# Designing an antibody Fv against a Streptomyces cystatin domain protein

The target is a cystatin domain-containing protein from Streptomyces sp. GS7: MAATYFGLKESSKRAGRTNFLGLAEIEKAETRTVAGTMYYIQVKAGESSCKVAEEANWTPEGCGATDPANAKSCTMRVVHRAWQTAAPYELMGGTCKEL

The starting Fv, with heavy (HC) and light (LC) chains each numbered sequentially: VH: EVKLEESGGGLVQPGGSLKLSCAASGFNIYDSRTSWVRQTPDKRLELVAATSRYSDNKYYPDSVKGRFTISRDRAKNTLYLQMSSLKSEDTAMYYCTRSNGFSDDDFEYWGQGTLVTVSA VL: DIVMTQSQKFMSTSVGDRVTVTCKASQNIQEWFAWYQQKPGQSPKGLIYSADDRFSGVPDRFIGSGSGTDFTLTISNVQSGDLAEYFCQQSYGIIITFGAGTKLELK

Folding the sequences together gives this model.
Amino acid sequence: MAATYFGLKESSKRAGRTNFLGLAEIEKAETRTVAGTMYYIQVKAGESSCKVAEEANWTPEGCGATDPANAKSCTMRVVHRAWQTAAPYELMGGTCKEL
Amino acid sequence: EVKLEESGGGLVQPGGSLKLSCAASGFNIYDSRTSWVRQTPDKRLELVAATSRYSDNKYYPDSVKGRFTISRDRAKNTLYLQMSSLKSEDTAMYYCTRSNGFSDDDFEYWGQGTLVTVSA
Amino acid sequence: DIVMTQSQKFMSTSVGDRVTVTCKASQNIQEWFAWYQQKPGQSPKGLIYSADDRFSGVPDRFIGSGSGTDFTLTISNVQSGDLAEYFCQQSYGIIITFGAGTKLELK
Repeated sequence: MAATYFGLKESSKRAGRTNFLGLAEIEKAETRTVAGTMYYIQVKAGESSCKVAEEANWTPEGCGATDPANAKSCTMRVVHRAWQTAAPYELMGGTCKEL
Repeated sequence: EVKLEESGGGLVQPGGSLKLSCAASGFNIYDSRTSWVRQTPDKRLELVAATSRYSDNKYYPDSVKGRFTISRDRAKNTLYLQMSSLKSEDTAMYYCTRSNGFSDDDFEYWGQGTLVTVSA
Repeated sequence: DIVMTQSQKFMSTSVGDRVTVTCKASQNIQEWFAWYQQKPGQSPKGLIYSADDRFSGVPDRFIGSGSGTDFTLTISNVQSGDLAEYFCQQSYGIIITFGAGTKLELK
């Protein structure tokens, strides 16, 4: 879950969105041991009601996709390095496609 | 307009050192993952160094680990590759690359390259 | 390391044709796959990322497809400007690797 939320938030920032992408459904998640743990995540996601500029107010309960029926497929790779306590997650790549 | 200009290549003897530079314009090098990819004379491509967007995490393949160091200068908006203990196998065109903003491991923009020749 | 194999080193085609370049991965890499184009005397250029997404400015006659281990780049309505070498690349593993390239030639 934490890797998924990080990935959607980071993807939203990189795309310059006004509102965060919110989770609608996790379709698949796999892990691989690397220098850390690599998460390979496939979700349905869509626009949330939560603004990127107000990230401090972000919650998993309040910032889901507002229209799950029109959610997009997103794939993400997120690495977790537990020893990097200040920034333990990094988005290594991803895309959100319109269906 | 995104531009990447490599410099610092040349002819060097085995065991020698070179420092490559990549001057970036049209974007801030700390806002994207930037990398060095080389192309050997047989046209094979190899990632030889990469850095993260926001942290000091750096990636090197075993072929260059311990010999090559990637670094950045924020004030000059420049990416560097310090190469040492050079071998004839390091002879290649060295490209500076930038990711597409959504995928740090996909190389959307490439510079023109700088040639490094390691020859006795 | 994940080995990316482009079994055809050279391919011949004609203007207006449809040509398909293939690439096989040595293990399942899902969709973490890209294609690059390198024209003679030029730097490589991004063509396809995430198996089937075109980079900005890439014409829609370039079509990527595949997942898992088998990937293709299809070029429809081949133009003379498409004479280039095409490289595949995986980004699933820690170490990024490229295929050896396929050179597209006229006739």

All structures and binding effects here are computed predictions, not measurements.

## 1. HC Y54→F and HC D105→L

When HC Y54→F and HC D105→L are modeled, the complex is destabilized. HC Y54 only grazes target E10, while HC D105 forms a salt bridge with target R77 that leucine cannot make. The candidate has no reliable pose, so neither mutation can be singled out. The starting design remains the current lead.

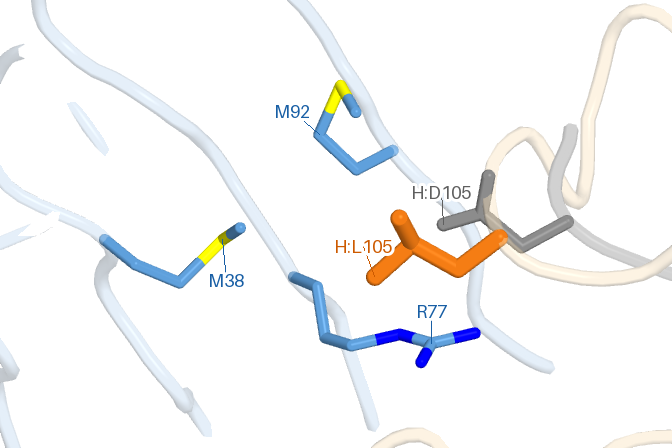
HC D105→L near target M38, R77 and M92, with the old side chain gray, the new one orange and target residues blue. Here and below, any dashes link polar atoms that lie close in one sampled model; some don't hold up in repeat predictions, and the text doesn't count them.

## 2. HC F102→Y and HC D104→E

After HC F102→Y and HC D104→E, the binder is predicted to hold on about as tightly as the current lead. In CDR-H3, tyrosine rests on target A15 as phenylalanine does. Glutamate keeps the salt bridge to target R14 but loses aspartate's packing and backbone hydrogen bond with target M92. Both conservative swaps seem tolerated, and neither is kept.

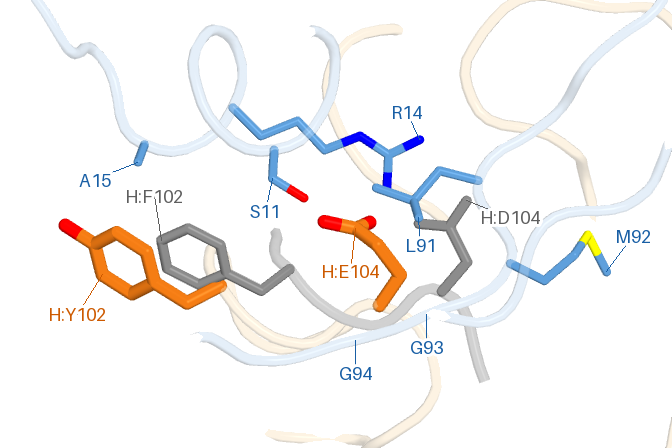
HC F102→Y and HC D104→E beside target R14, A15 and M92.

## 3. HC N57→S and LC W32→D

Judged against the current lead, HC N57→S with LC W32→D diminishes predicted binding. HC N57 packs against target R81 and hydrogen-bonds to Q84. LC W32 spreads its ring over target Y40, T75–R77, G93 and G94. A small, charged aspartate probably cannot cover that surface, though the pose is too uncertain to confirm this.

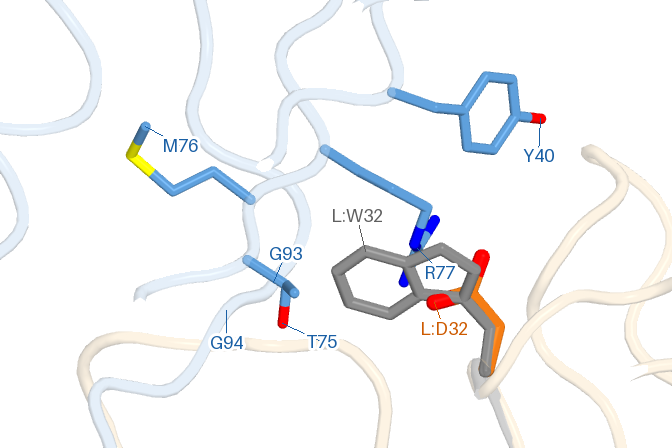
LC W32→D overlaid on the current lead's pose, with target Y40, T75–R77, G93 and G94.

## 4. HC G101→Y and LC D52→N

Honestly, the HC G101→Y, LC D52→N mutant looks like a step backward in the model. HC G101 just brushes target R14, and tyrosine may be too bulky there. Asparagine removes the charge that pairs LC D52 with target K97. Either could matter, and no dependable pose emerges.

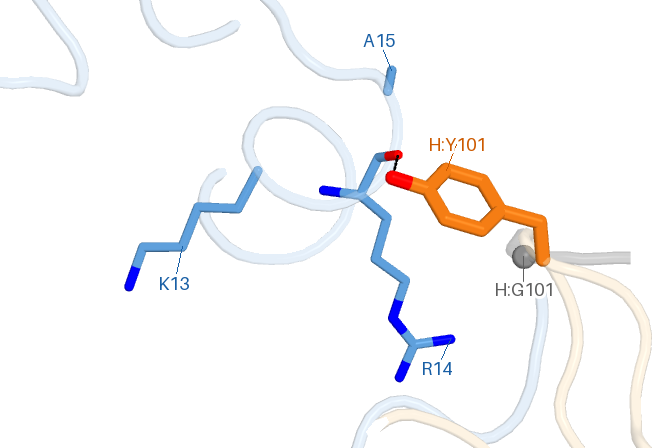
HC G101→Y beside target K13, R14 and A15.

## 5. HC R33→Y and LC D53→E

Modeling HC R33→Y with LC D53→E leaves the complex about as stable as before. HC position 33 stays marginal, skimming target E90 instead of M92. The longer LC glutamate trades a hydrogen bond to target T95 for a salt bridge with K97, while HC D104 loses its backbone bond to target M92. Gains and losses may cancel, and the current lead stands.

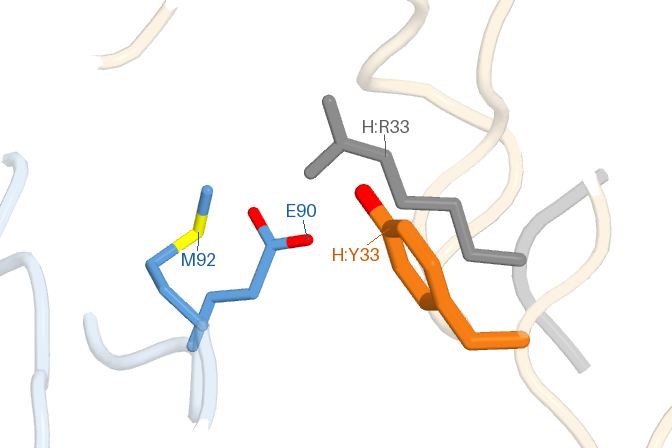
HC R33→Y near target E90 and M92.

## 6. LC W32→T and LC S91→Y

With LC W32→T and LC S91→Y, the binder is expected to grip more loosely than the current lead. LC S91 bonds to target R77 through a backbone contact, which need not depend on serine. Losing the broad tryptophan ring again is the likelier cost, but the mutations come together and the pose is unresolved.

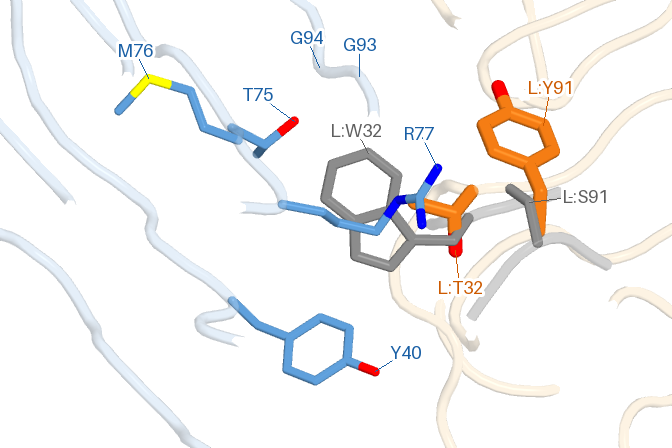
LC W32→T and LC S91→Y near target Y40, T75–R77, G93 and G94.

## 7. HC R33→Y and HC F102→L

Against the current lead, HC R33→Y with HC F102→L makes no real difference to predicted binding. Tyrosine now leans on target R14. Leucine leaves target A15 for S11, G94 and T95 and adds a backbone hydrogen bond to R14, but HC D104 again loses its backbone bond to target M92. The contacts shift without a net gain, and neither mutation is kept.

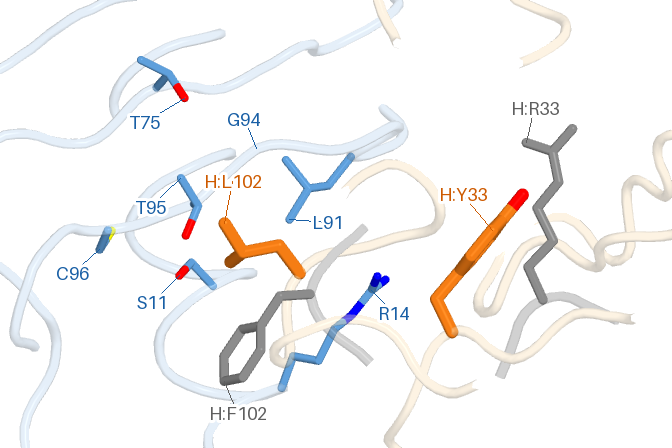
HC F102→L and HC R33→Y among target S11, R14, G94 and T95.

## 8. HC G101→L and LC Y92→R

The HC G101→L, LC Y92→R mutant looks like a setback in the prediction. LC Y92 packs against target R32 and Y40, so arginine would bring positive charge beside another arginine. Leucine might also crowd target R14, which glycine hardly reaches. Without a trustworthy pose, both explanations are guesses.

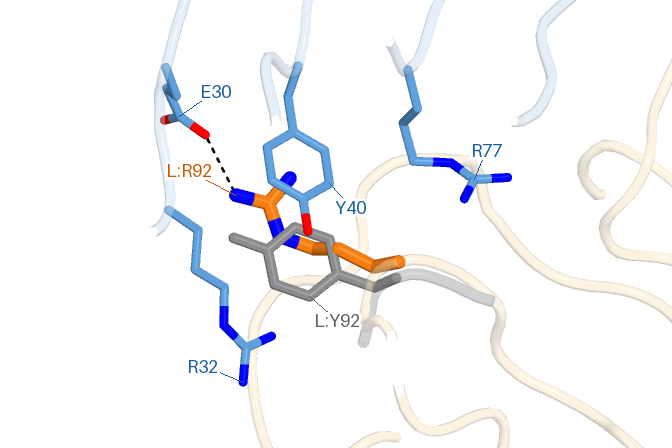
LC Y92→R near target E30, R32, Y40 and R77.

## 9. HC D104→L and LC S91→G

When HC D104→L and LC S91→G are modeled, the complex is essentially unaffected. Leucine gives up the salt bridge to target R14 and packs against R14 and L91–G93 instead. It also removes a negative charge near target E90, which may help compensate. Glycine retains the backbone bond to target R77. The current lead is unchanged.

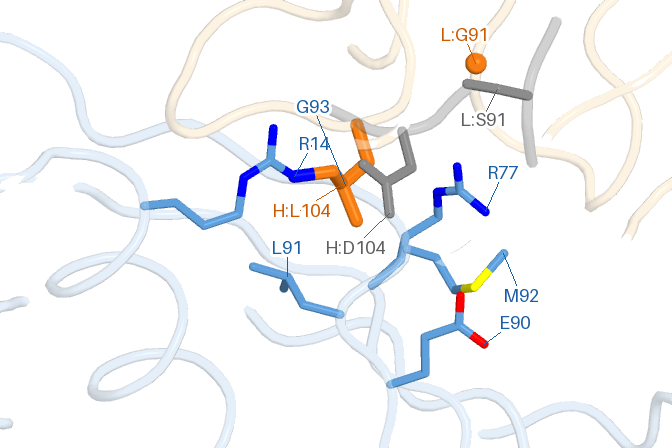
HC D104→L and LC S91→G with target R14, R77 and E90–G93.

## 10. HC G101→V and HC F102→M

After HC G101→V and HC F102→M, the binder is predicted to hold on more tightly than the current lead. Valine turns a glancing contact with target R14 into packing and a backbone hydrogen bond. Flexible methionine extends from target A15 to S11 and R14, and its backbone bonds to that of target G94. Together they seem to fit CDR-H3 more snugly between helix and strand. This candidate becomes the current lead.

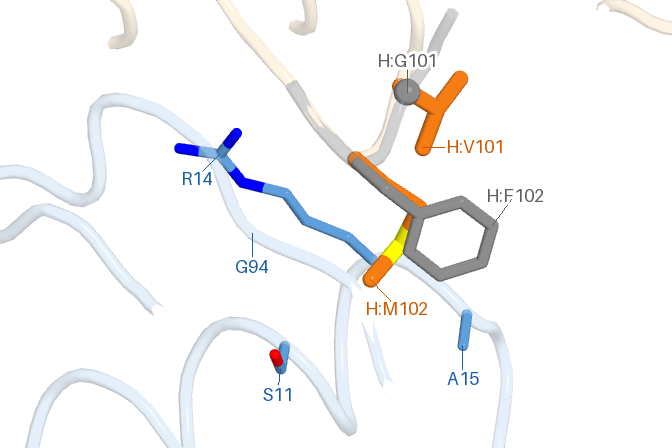
HC G101→V and HC F102→M against target S11, R14, A15 and G94.

## 11. HC S52→R and HC V101→A

Relative to the current lead, HC S52→R with HC V101→A weakens predicted binding. HC S52 hydrogen-bonds to target E90, and arginine, despite its complementary charge, may be too long for that spot. Alanine offers target R14 less packing surface than valine. The pose is uncertain, and both mutations are dropped.

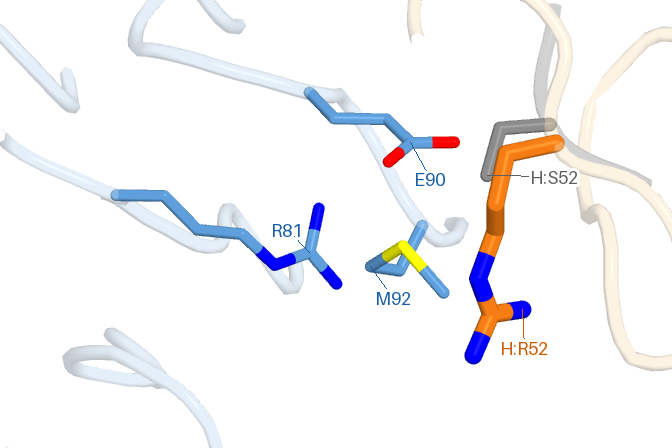
HC S52→R near target R81, E90 and M92.

## 12. HC S103→D and LC I96→P

Honestly, the HC S103→D, LC I96→P mutant looks like a large improvement in the model. Serine only skims target M92–G94, whereas aspartate forms a salt bridge with R77 and packs on G93. That charge pair is the most visible explanation. LC position 96 has no consistent target contact either way, though proline could help by shaping CDR-L3. Both mutations enter the current lead.

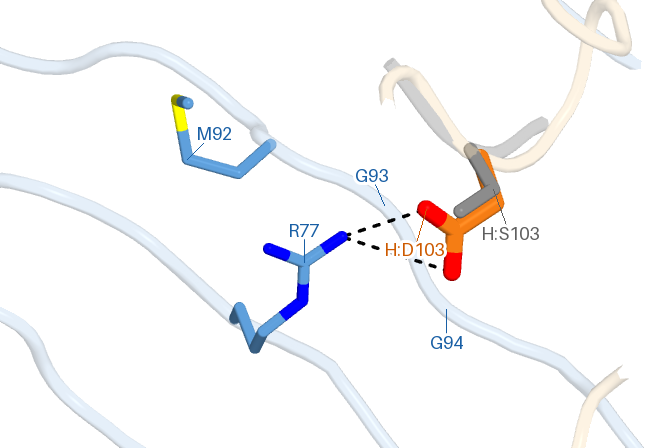
HC S103→D beside target R77 and M92–G94.

## 13. HC D105→N and LC S91→Y

Modeling HC D105→N with LC S91→Y destabilizes the complex. Asparagine still packs on target R77 but loses the salt bridge, while tyrosine preserves the backbone bond to R77. Nearby, HC V101 loses its hydrogen bond to target R14 and HC D103 its packing on target G93, suggesting a less well seated CDR-H3. The pair is not kept.

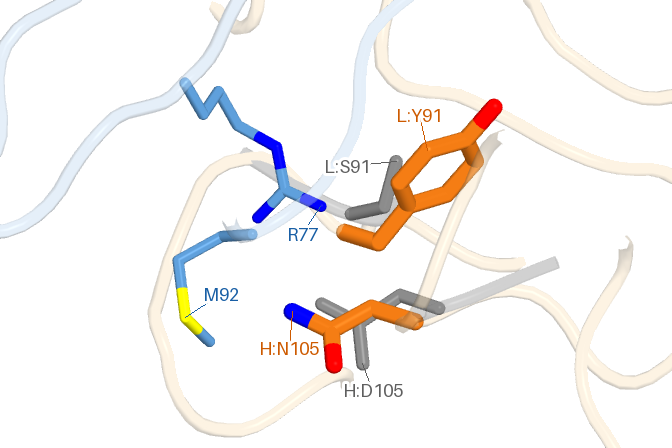
HC D105→N and LC S91→Y near target R77 and M92.

## 14. HC D105→N and HC D106→V

After HC D105→N and HC D106→V, the binder is expected to hold on more tightly than the current lead. Asparagine only brushes target R77 and M92, and HC position 106 makes no lasting contact before or after. Elsewhere, HC S55 gains a hydrogen bond to target E90, and HC D104 no longer sits close to that like charge. With HC D103 serving target R77, trimming the loop's other negative charges may help, though the contacts do not settle why. This candidate becomes the current lead.

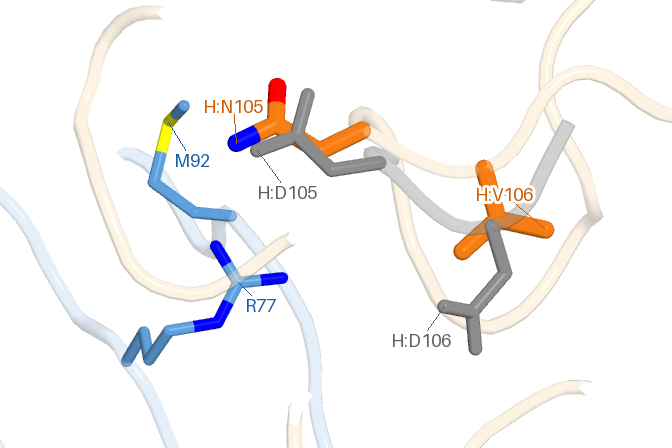
HC D105→N and HC D106→V with target R77 and M92.

## 15. LC F33→L and LC S91→Y

Judged against the current lead, LC F33→L with LC S91→Y leaves predicted binding about the same. LC position 33 stays out of steady contact. Tyrosine keeps the backbone bond to target R77 and adds packing there, while LC W32 slips off target G93. Tyrosine can evidently be accommodated in this setting, but neither mutation is kept.

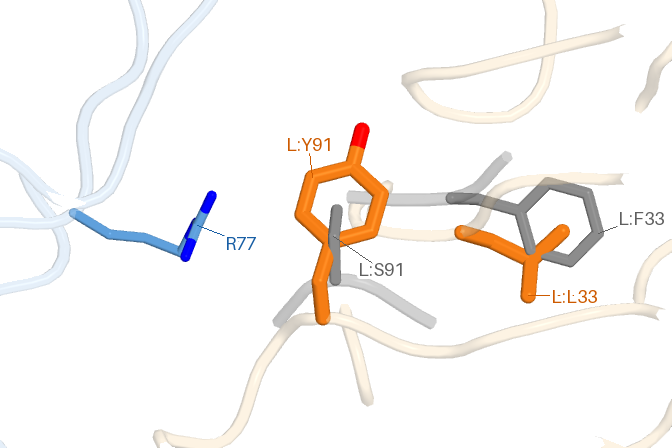
LC S91→Y and LC F33→L with target R77.

## What this target wants from a binder

The best design is candidate 14, carrying HC G101→V, F102→M, S103→D, D105→N and D106→V, plus LC I96→P. It is predicted to bind far better than the start, with a confidently modeled interface.

Its sequence is: VH: EVKLEESGGGLVQPGGSLKLSCAASGFNIYDSRTSWVRQTPDKRLELVAATSRYSDNKYYPDSVKGRFTISRDRAKNTLYLQMSSLKSEDTAMYYCTRSNVMDDNVFEYWGQGTLVTVSA VL: DIVMTQSQKFMSTSVGDRVTVTCKASQNIQEWFAWYQQKPGQSPKGLIYSADDRFSGVPDRFIGSGSGTDFTLTISNVQSGDLAEYFCQQSYGIIPTFGAGTKLELK

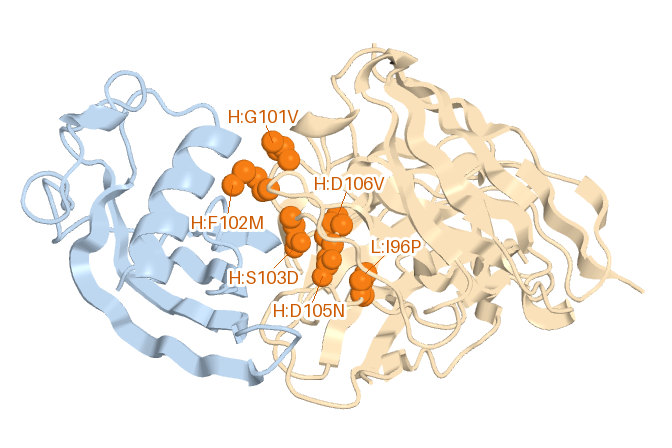
The whole final complex, with the target pale blue, the binder pale orange and the side chains that differ from the start as orange spheres.

The predictions favor a CDR-H3 with compact valine at HC 101 against target R14, and methionine at HC 102 along target S11, R14 and A15. They also favor aspartate at HC 103 facing target R77, and with it present the charge at HC 105 can be dispensable. HC D104 pairs with target R14, although glutamate and leucine seem tolerated.

Around this loop, the modeled interface uses polar HC S52, S55, N57 and Y59 to hydrogen-bond with target E90, and HC Y54 to engage target E10 and R14. Aromatic LC W32 covers target T75–R77 and G93–T95, and LC Y92 covers target R32 and Y40. Acidic LC D52 and D53 meet target K97, while hydrophobic LC I94 rests on target V34 and M38.

The predictions argue against shrinking LC W32, placing tyrosine, leucine or alanine at HC 101, and introducing arginine at HC 52 or LC 92. Every mutation was tested with a partner, so these preferences are inferences, and HC D105→N shows how much the partner can matter.